Scientist: The target is a WYL domain-containing protein from Eubacteriales.

Target sequence: MHRVMIDVLARFESGRIRPMQVIWHDGRKYGIDKVLDVRRAASKSGGSAIRYTCLIAQRQVPLYFDEWENVWWCDSEES

Starting minibinder: QKNGSGVLIYIKNGPDFIIKQVFEELDNGDIDITVQVRNKKTGKRKTERDYVKKEDHEGLPEDKTFEKAEKKASKIAKKLIKELQ

A model of the two together, with the target as the first chain:
């Protein structure tokens, strides 16, 4: 399990960040259909962050945001 | 993509730099652009602001307006990256 860094377009509203689109490293863009859950959690690749459990292409995908480093990532089983 | 009112934040994670672009449509119709670039190795960061005037984007679809603003933000990011080398 390792951290895959991603680009994210988000909306800031009512003091909260709502992620809207993921841009993968190959340039592909994935729209986020819904944010199902937001909480502070540790990712399996390590590090405490804000976990956004997102619905993307009919799959639940946890996205992690480090508010101190201003970076987004997801966990991947491949290196 | 459809962007309503409010603030958009676009975070790009490069190999050596983190780029944070913030876009806000102001009450006067201008789009305020703030770009911060951080050098991941040194921790140094720089911020620069710009805008897209109302008359330069009114009447455009939202996605074309964002493209115009993001193009300006990307130019700033490239400038700041050179300054932070």
């Amino acid at each position: 399990m390792h951290r895959v860094m991603i680009d994210v377009l988000a909306r800031f509203e009512s003091g909260r960040i709502r992620p809207m689109q993921v841009i993968w490293h190959d340039g592909r863009k994935y729209g986020i259909d819904k944010v199902l859950d937001v909480r502070r959690a540790a990712s399996k690749s390590g590090g405490s962050a804000i976990r956004y459990t997102c619905l993307i292409a009919q799959r639940q995908v946890p996205l992690y945001f480090d508010e101190w480093e201003n970076v987004w990532w997801c966990d991947s089983e491949e290196s | 993509q459809k962007n309503g009112s409010g603030v958009l934040i676009y975070i790009k994670n490069g190999p050596d730099f983190i780029i944070k672009q913030v876009f806000e449509e102001l009450d006067n119709g201008d789009i305020d652009i703030t770009v911060q670039v951080r050098n991941k190795k040194t921790g140094k960061r720089k911020t620069e602001r710009d805008y897209v005037k109302k008359e330069d984007h009114e009447g455009l679809p939202e996605d074309k307006t964002f493209e115009k603003a993001e193009k300006k933000a990307s130019k700033i990011a490239k400038k700041l990256i050179k300054e932070l080398q």

Every structure and binding effect discussed here comes from computation rather than experiment.

What does V7I do, where binder V7 shares a backbone hydrogen bond with target F12?

Colleague: Predicted binding is essentially unchanged, so the starting design remains the running best. Isoleucine keeps the bond and adds packing against F12, without evident benefit.

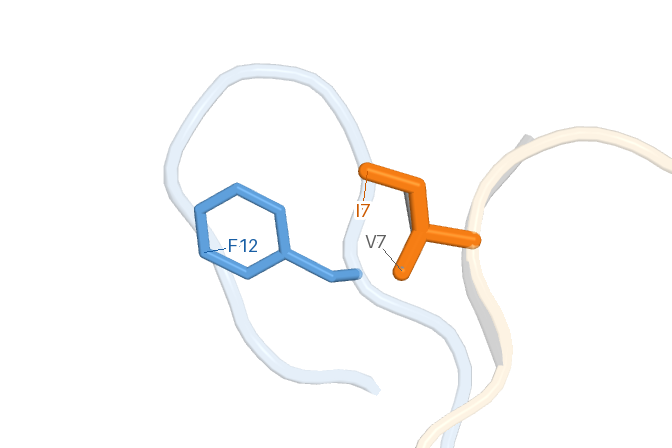
V7I beside target F12, with the old side chain gray, the new one orange and target residues blue. Throughout, dashed lines are the polar contacts of just the one model drawn; the text goes by what most predictions agree on, which may be fewer bonds.

Scientist: Binder Y10, on the same first strand, lies against target V8, L9 and I23. What about Y10F?

Colleague: Predicted binding is improved, and the mutation is kept. The ring touches the same residues, and this nonpolar patch probably suits it better without the hydroxyl.

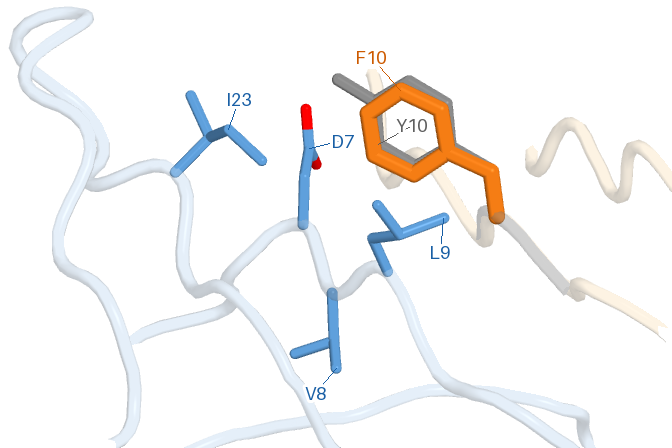
Y10F with target D7, V8, L9 and I23.

Scientist: And I11L? Binder I11 pairs its backbone with target V8 and contacts F65, N70 and W72.

Colleague: It is predicted to weaken binding. Leucine retains all those partners, so the contacts offer no explanation; its different branching may fit less well.

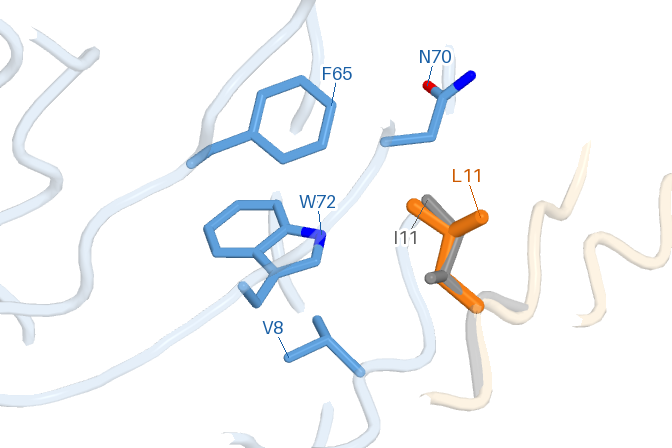
I11L among target V8, F65, N70 and W72.

Scientist: G6L+I11H changes that isoleucine along with binder loop residue G6, which only grazes target R11 and F12.

Colleague: Predicted binding stays about level, and neither mutation is adopted. L6 rests against target R11, while H11 keeps isoleucine's contacts and hydrogen-bonds to target W72. Both could be neutral, or one could offset the other.

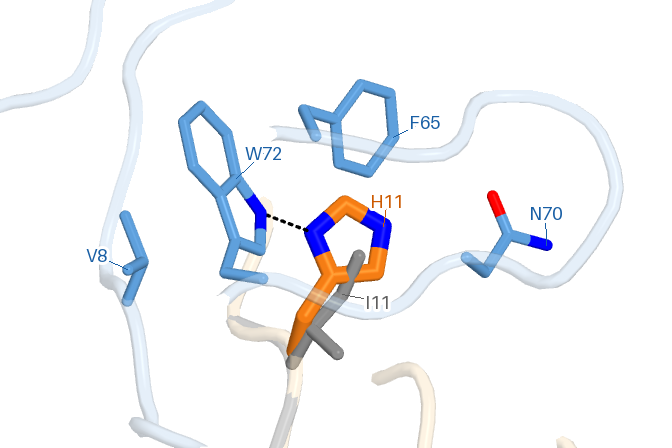
I11H among target V8, F65, N70 and W72.

Scientist: Binder L8 leans on target R11. How does L8Q fare?

Colleague: Predicted binding is greatly reduced, and the binder can no longer be placed reliably. Leucine may cover the hydrocarbon stretch of the arginine in a way polar glutamine cannot.

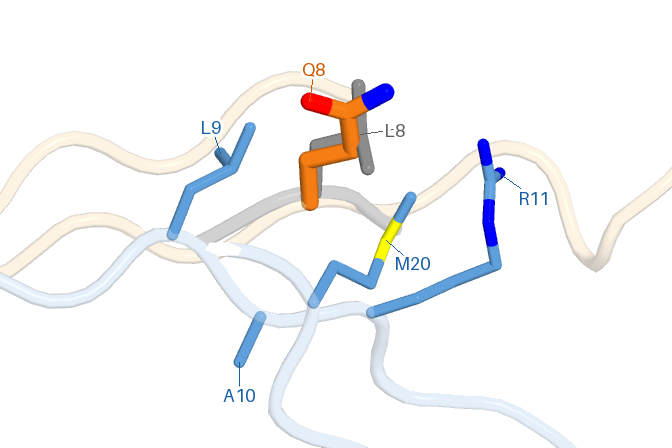
L8Q overlaid on the earlier design's pose, with target L9, A10, R11 and M20.

Scientist: What about K12G, where the binder's lysine lies against target D7?

Colleague: It is predicted to weaken binding severely. No dependable arrangement of the complex emerges. Glycine removes a positive side chain beside an acidic one, and its flexibility may also loosen the strand.

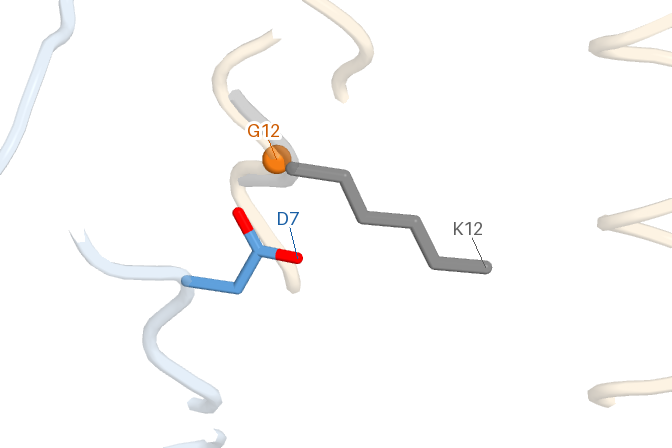
K12G beside target D7.

Scientist: R38, on the binder's third strand, meets target E69 through packing, a salt bridge and a hydrogen bond to its backbone. What does R38Q do?

Colleague: Predicted binding falls sharply. Glutamine makes no lasting contact, probably because it lacks arginine's charge and reach.

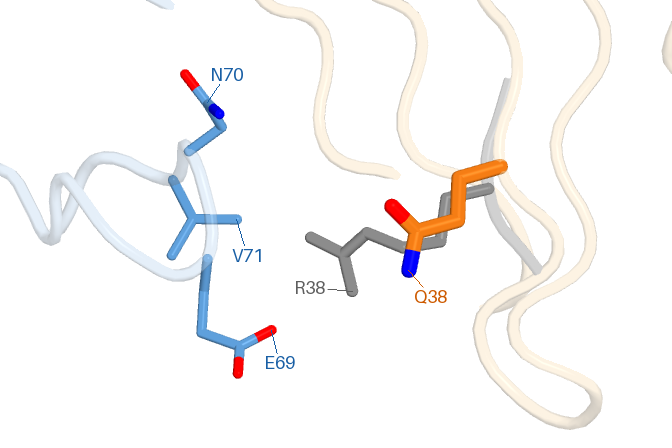
R38Q with target E69, N70 and V71.

Scientist: And D32E, on that same strand, where the aspartate has no regular target partner?

Colleague: That leaves predicted binding much the same, and D32 stays. Glutamate keeps the charge and likewise finds no partner.

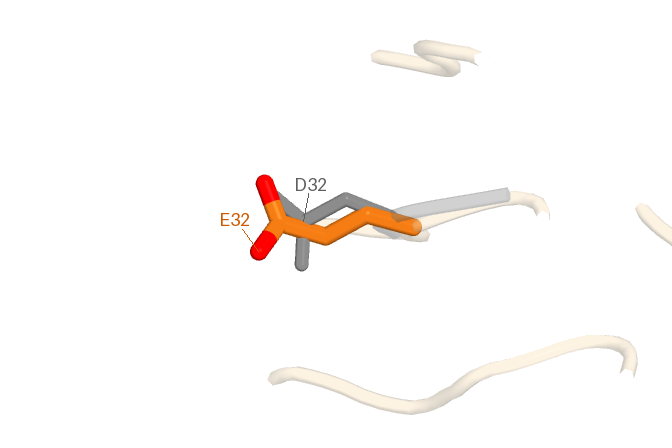
D32E, with no target residue near enough to draw.

Scientist: V7I+G14S revisits the valine paired with target F12 and changes binder G14, which has no stable target contact.

Colleague: Together they are predicted to strengthen binding, and both join Y10F in the running best. I7 adds packing on target F12, while S14 gains no contact. Since V7I alone is neutral in the starting design, serine may help by steadying the strand, but no variant isolates it.

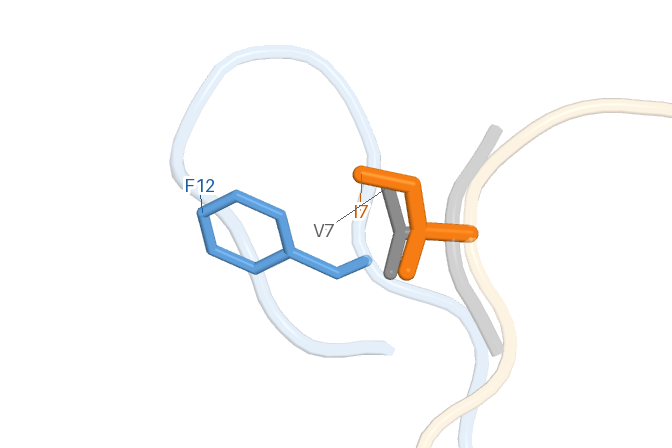
V7I beside target F12.

Scientist: F66 reaches from the binder's helix to target L9. What happens with F66N?

Colleague: Predicted binding is reduced. Asparagine loses that contact, presumably being too short and polar to cover the leucine.

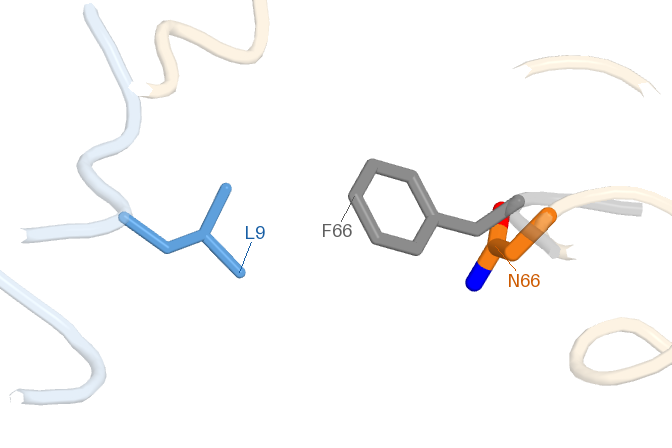
F66N near target L9.

Scientist: And S5Q+F66Y? Besides that ring on target L9, it changes binder loop residue S5, whose backbone hydrogen-bonds to target R11.

Colleague: This variant is predicted to weaken binding greatly. Q5 preserves the bond, but Y66 loses steady contact. That suggests the hydroxyl is unwelcome there, although S5Q could share the blame.

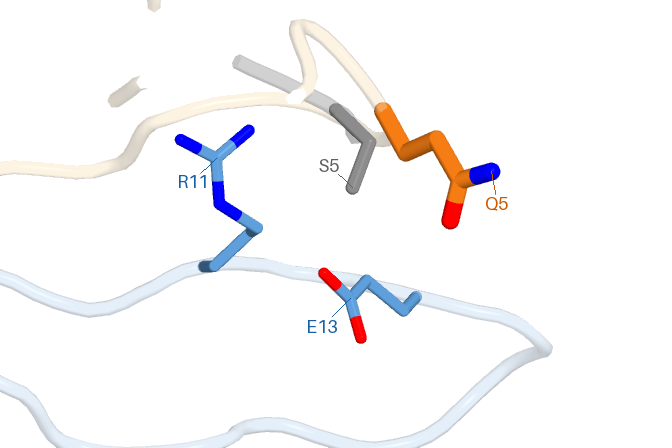
S5Q with target R11 and E13.

Scientist: I7P+F10Y alters binder I7, bonded to and resting on target F12, and binder F10, which covers target V8, L9 and I23.

Colleague: Predicted binding is about unchanged, so the running best stands. Both positions keep their contacts, with proline presumably bonding through its carbonyl. Binder G6 gains a backbone hydrogen bond to target R11, and binder L8 and R38 gain packing against target L9 and E69, respectively. These gains may offset the returning hydroxyl.

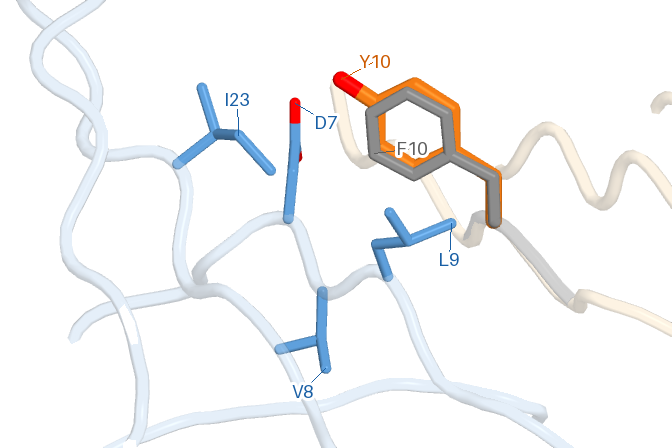
F10Y with target D7, V8, L9 and I23.

Scientist: What of N3S+K12G? Binder N3 sits in a loop without a consistent partner, while K12 touches target D7.

Colleague: Predicted binding is heavily reduced. S3 finds no partner, and G12 hardly reaches D7. Binder F10 now touches that aspartate, while F66 leaves target L9. Given its effect alone, K12G is the likely cause.

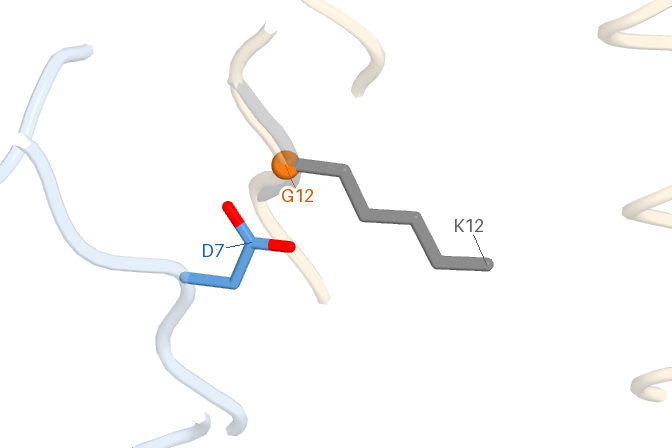
K12G beside target D7.

Scientist: On the binder's second strand, I18 contacts target V71. Does I18V matter?

Colleague: Predicted binding hardly moves, and I18 is retained. Valine still reaches V71, and binder R38 gains packing on target E69. A slightly smaller nonpolar side chain seems sufficient.

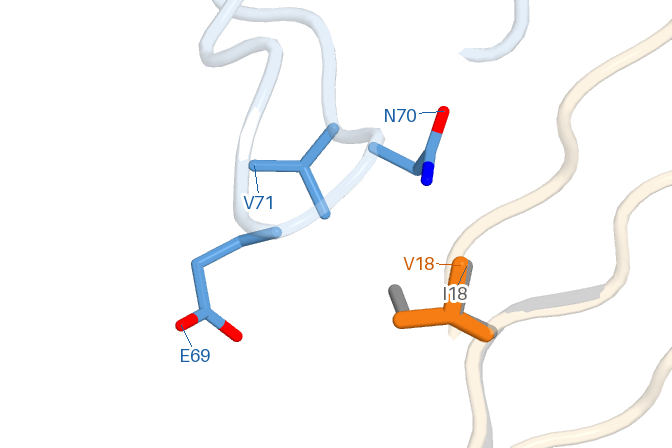
I18V with target E69, N70 and V71.

Scientist: Binder I9 pairs its backbone with target A10 and sits against target F12. What does I9E do?

Colleague: There is a large reduction in predicted binding. Glutamate keeps both contacts, but binder I7 loses its packing on F12. Placing a negative charge against that nonpolar ring is probably costly.

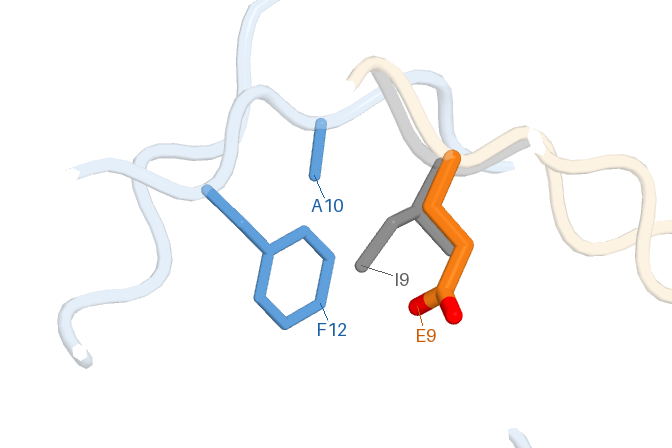
I9E with target A10 and F12.

Scientist: And I7F+I9Y, replacing both binder isoleucines that rest on target F12?

Colleague: The pair is predicted to weaken binding drastically, leaving the binder's placement uncertain. Two aromatic rings may crowd F12, though their separate effects are unknown.

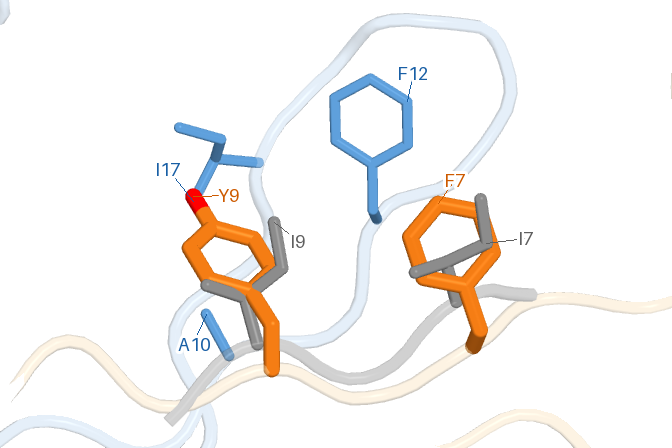
I7F+I9Y with target A10, F12 and I17.

Scientist: How about I11T, at the binder isoleucine touching target F65, N70 and W72?

Colleague: Predicted binding is reduced. Threonine holds the backbone bond to target V8 and still touches W72, but loses F65 and N70. It probably fills too little of this site.

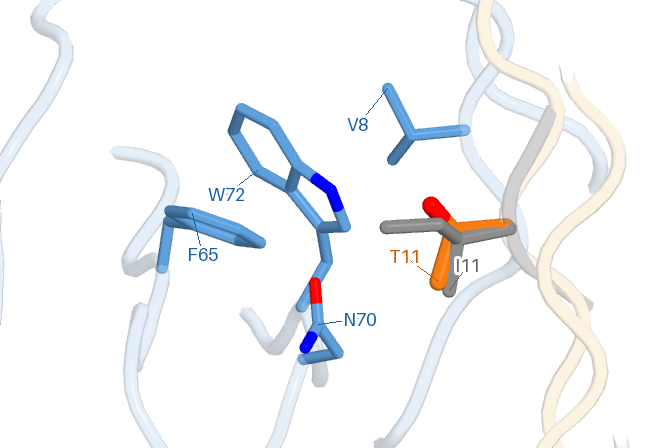
I11T among target V8, F65, N70 and W72.

Scientist: Binder P15 is in a loop and has no persistent target contact. What does P15G do?

Colleague: It is predicted to strengthen binding and enters the running best. Glycine makes no steady contact itself, but binder N13 trades packing on target M5 for hydrogen bonds to target D7 and the backbone of I6. A more flexible loop may let N13 reposition.

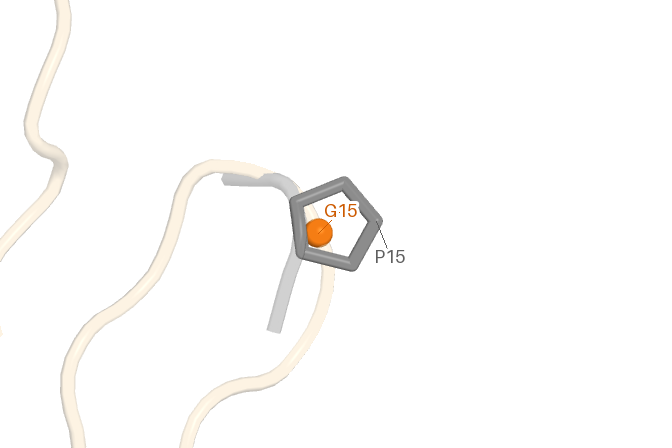
P15G, with no target residue near enough to draw.

Scientist: Which design is best overall?

Colleague: The one carrying V7I+Y10F+G14S+P15G. Its predicted binding is greatly improved over the start, and its interface is modelled with confidence.

Final sequence: QKNGSGILIFIKNSGDFIIKQVFEELDNGDIDITVQVRNKKTGKRKTERDYVKKEDHEGLPEDKTFEKAEKKASKIAKKLIKELQ

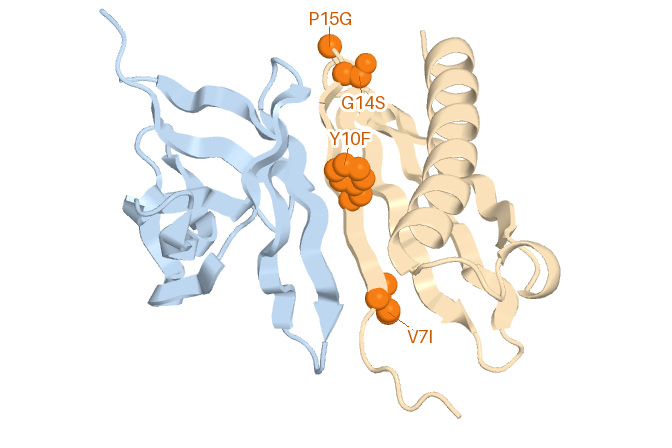
The final complex, with the target pale blue, the binder pale orange and side chains that differ from the start as orange spheres.

Scientist: So what does this target want from a binder?

Colleague: The predictions favor a strand whose positions 7, 9 and 11 pair by backbone hydrogen bonds with target F12, A10 and V8. Its side chains are mainly nonpolar: I9 against target F12, L8 along target R11, F10 over target V8, L9 and I23, and I11 against target F65, N70 and W72. Binder F66 supports them by covering target L9. Binder positions 7 and 18 tolerate some variation among compact nonpolar residues.

Around that core, they favor positive side chains by the target's acids, K12 at D7 and R38 at E69, plus glycine at binder position 15, which seems to help N13 hydrogen-bond.

In the binder, they argue against removing those positive side chains, putting polar groups at 8, 9 or 66, or placing large rings at both 7 and 9. Fit appears to matter at position 11, where leucine and threonine both reduce predicted binding and histidine, tried only alongside G6L, brings no gain.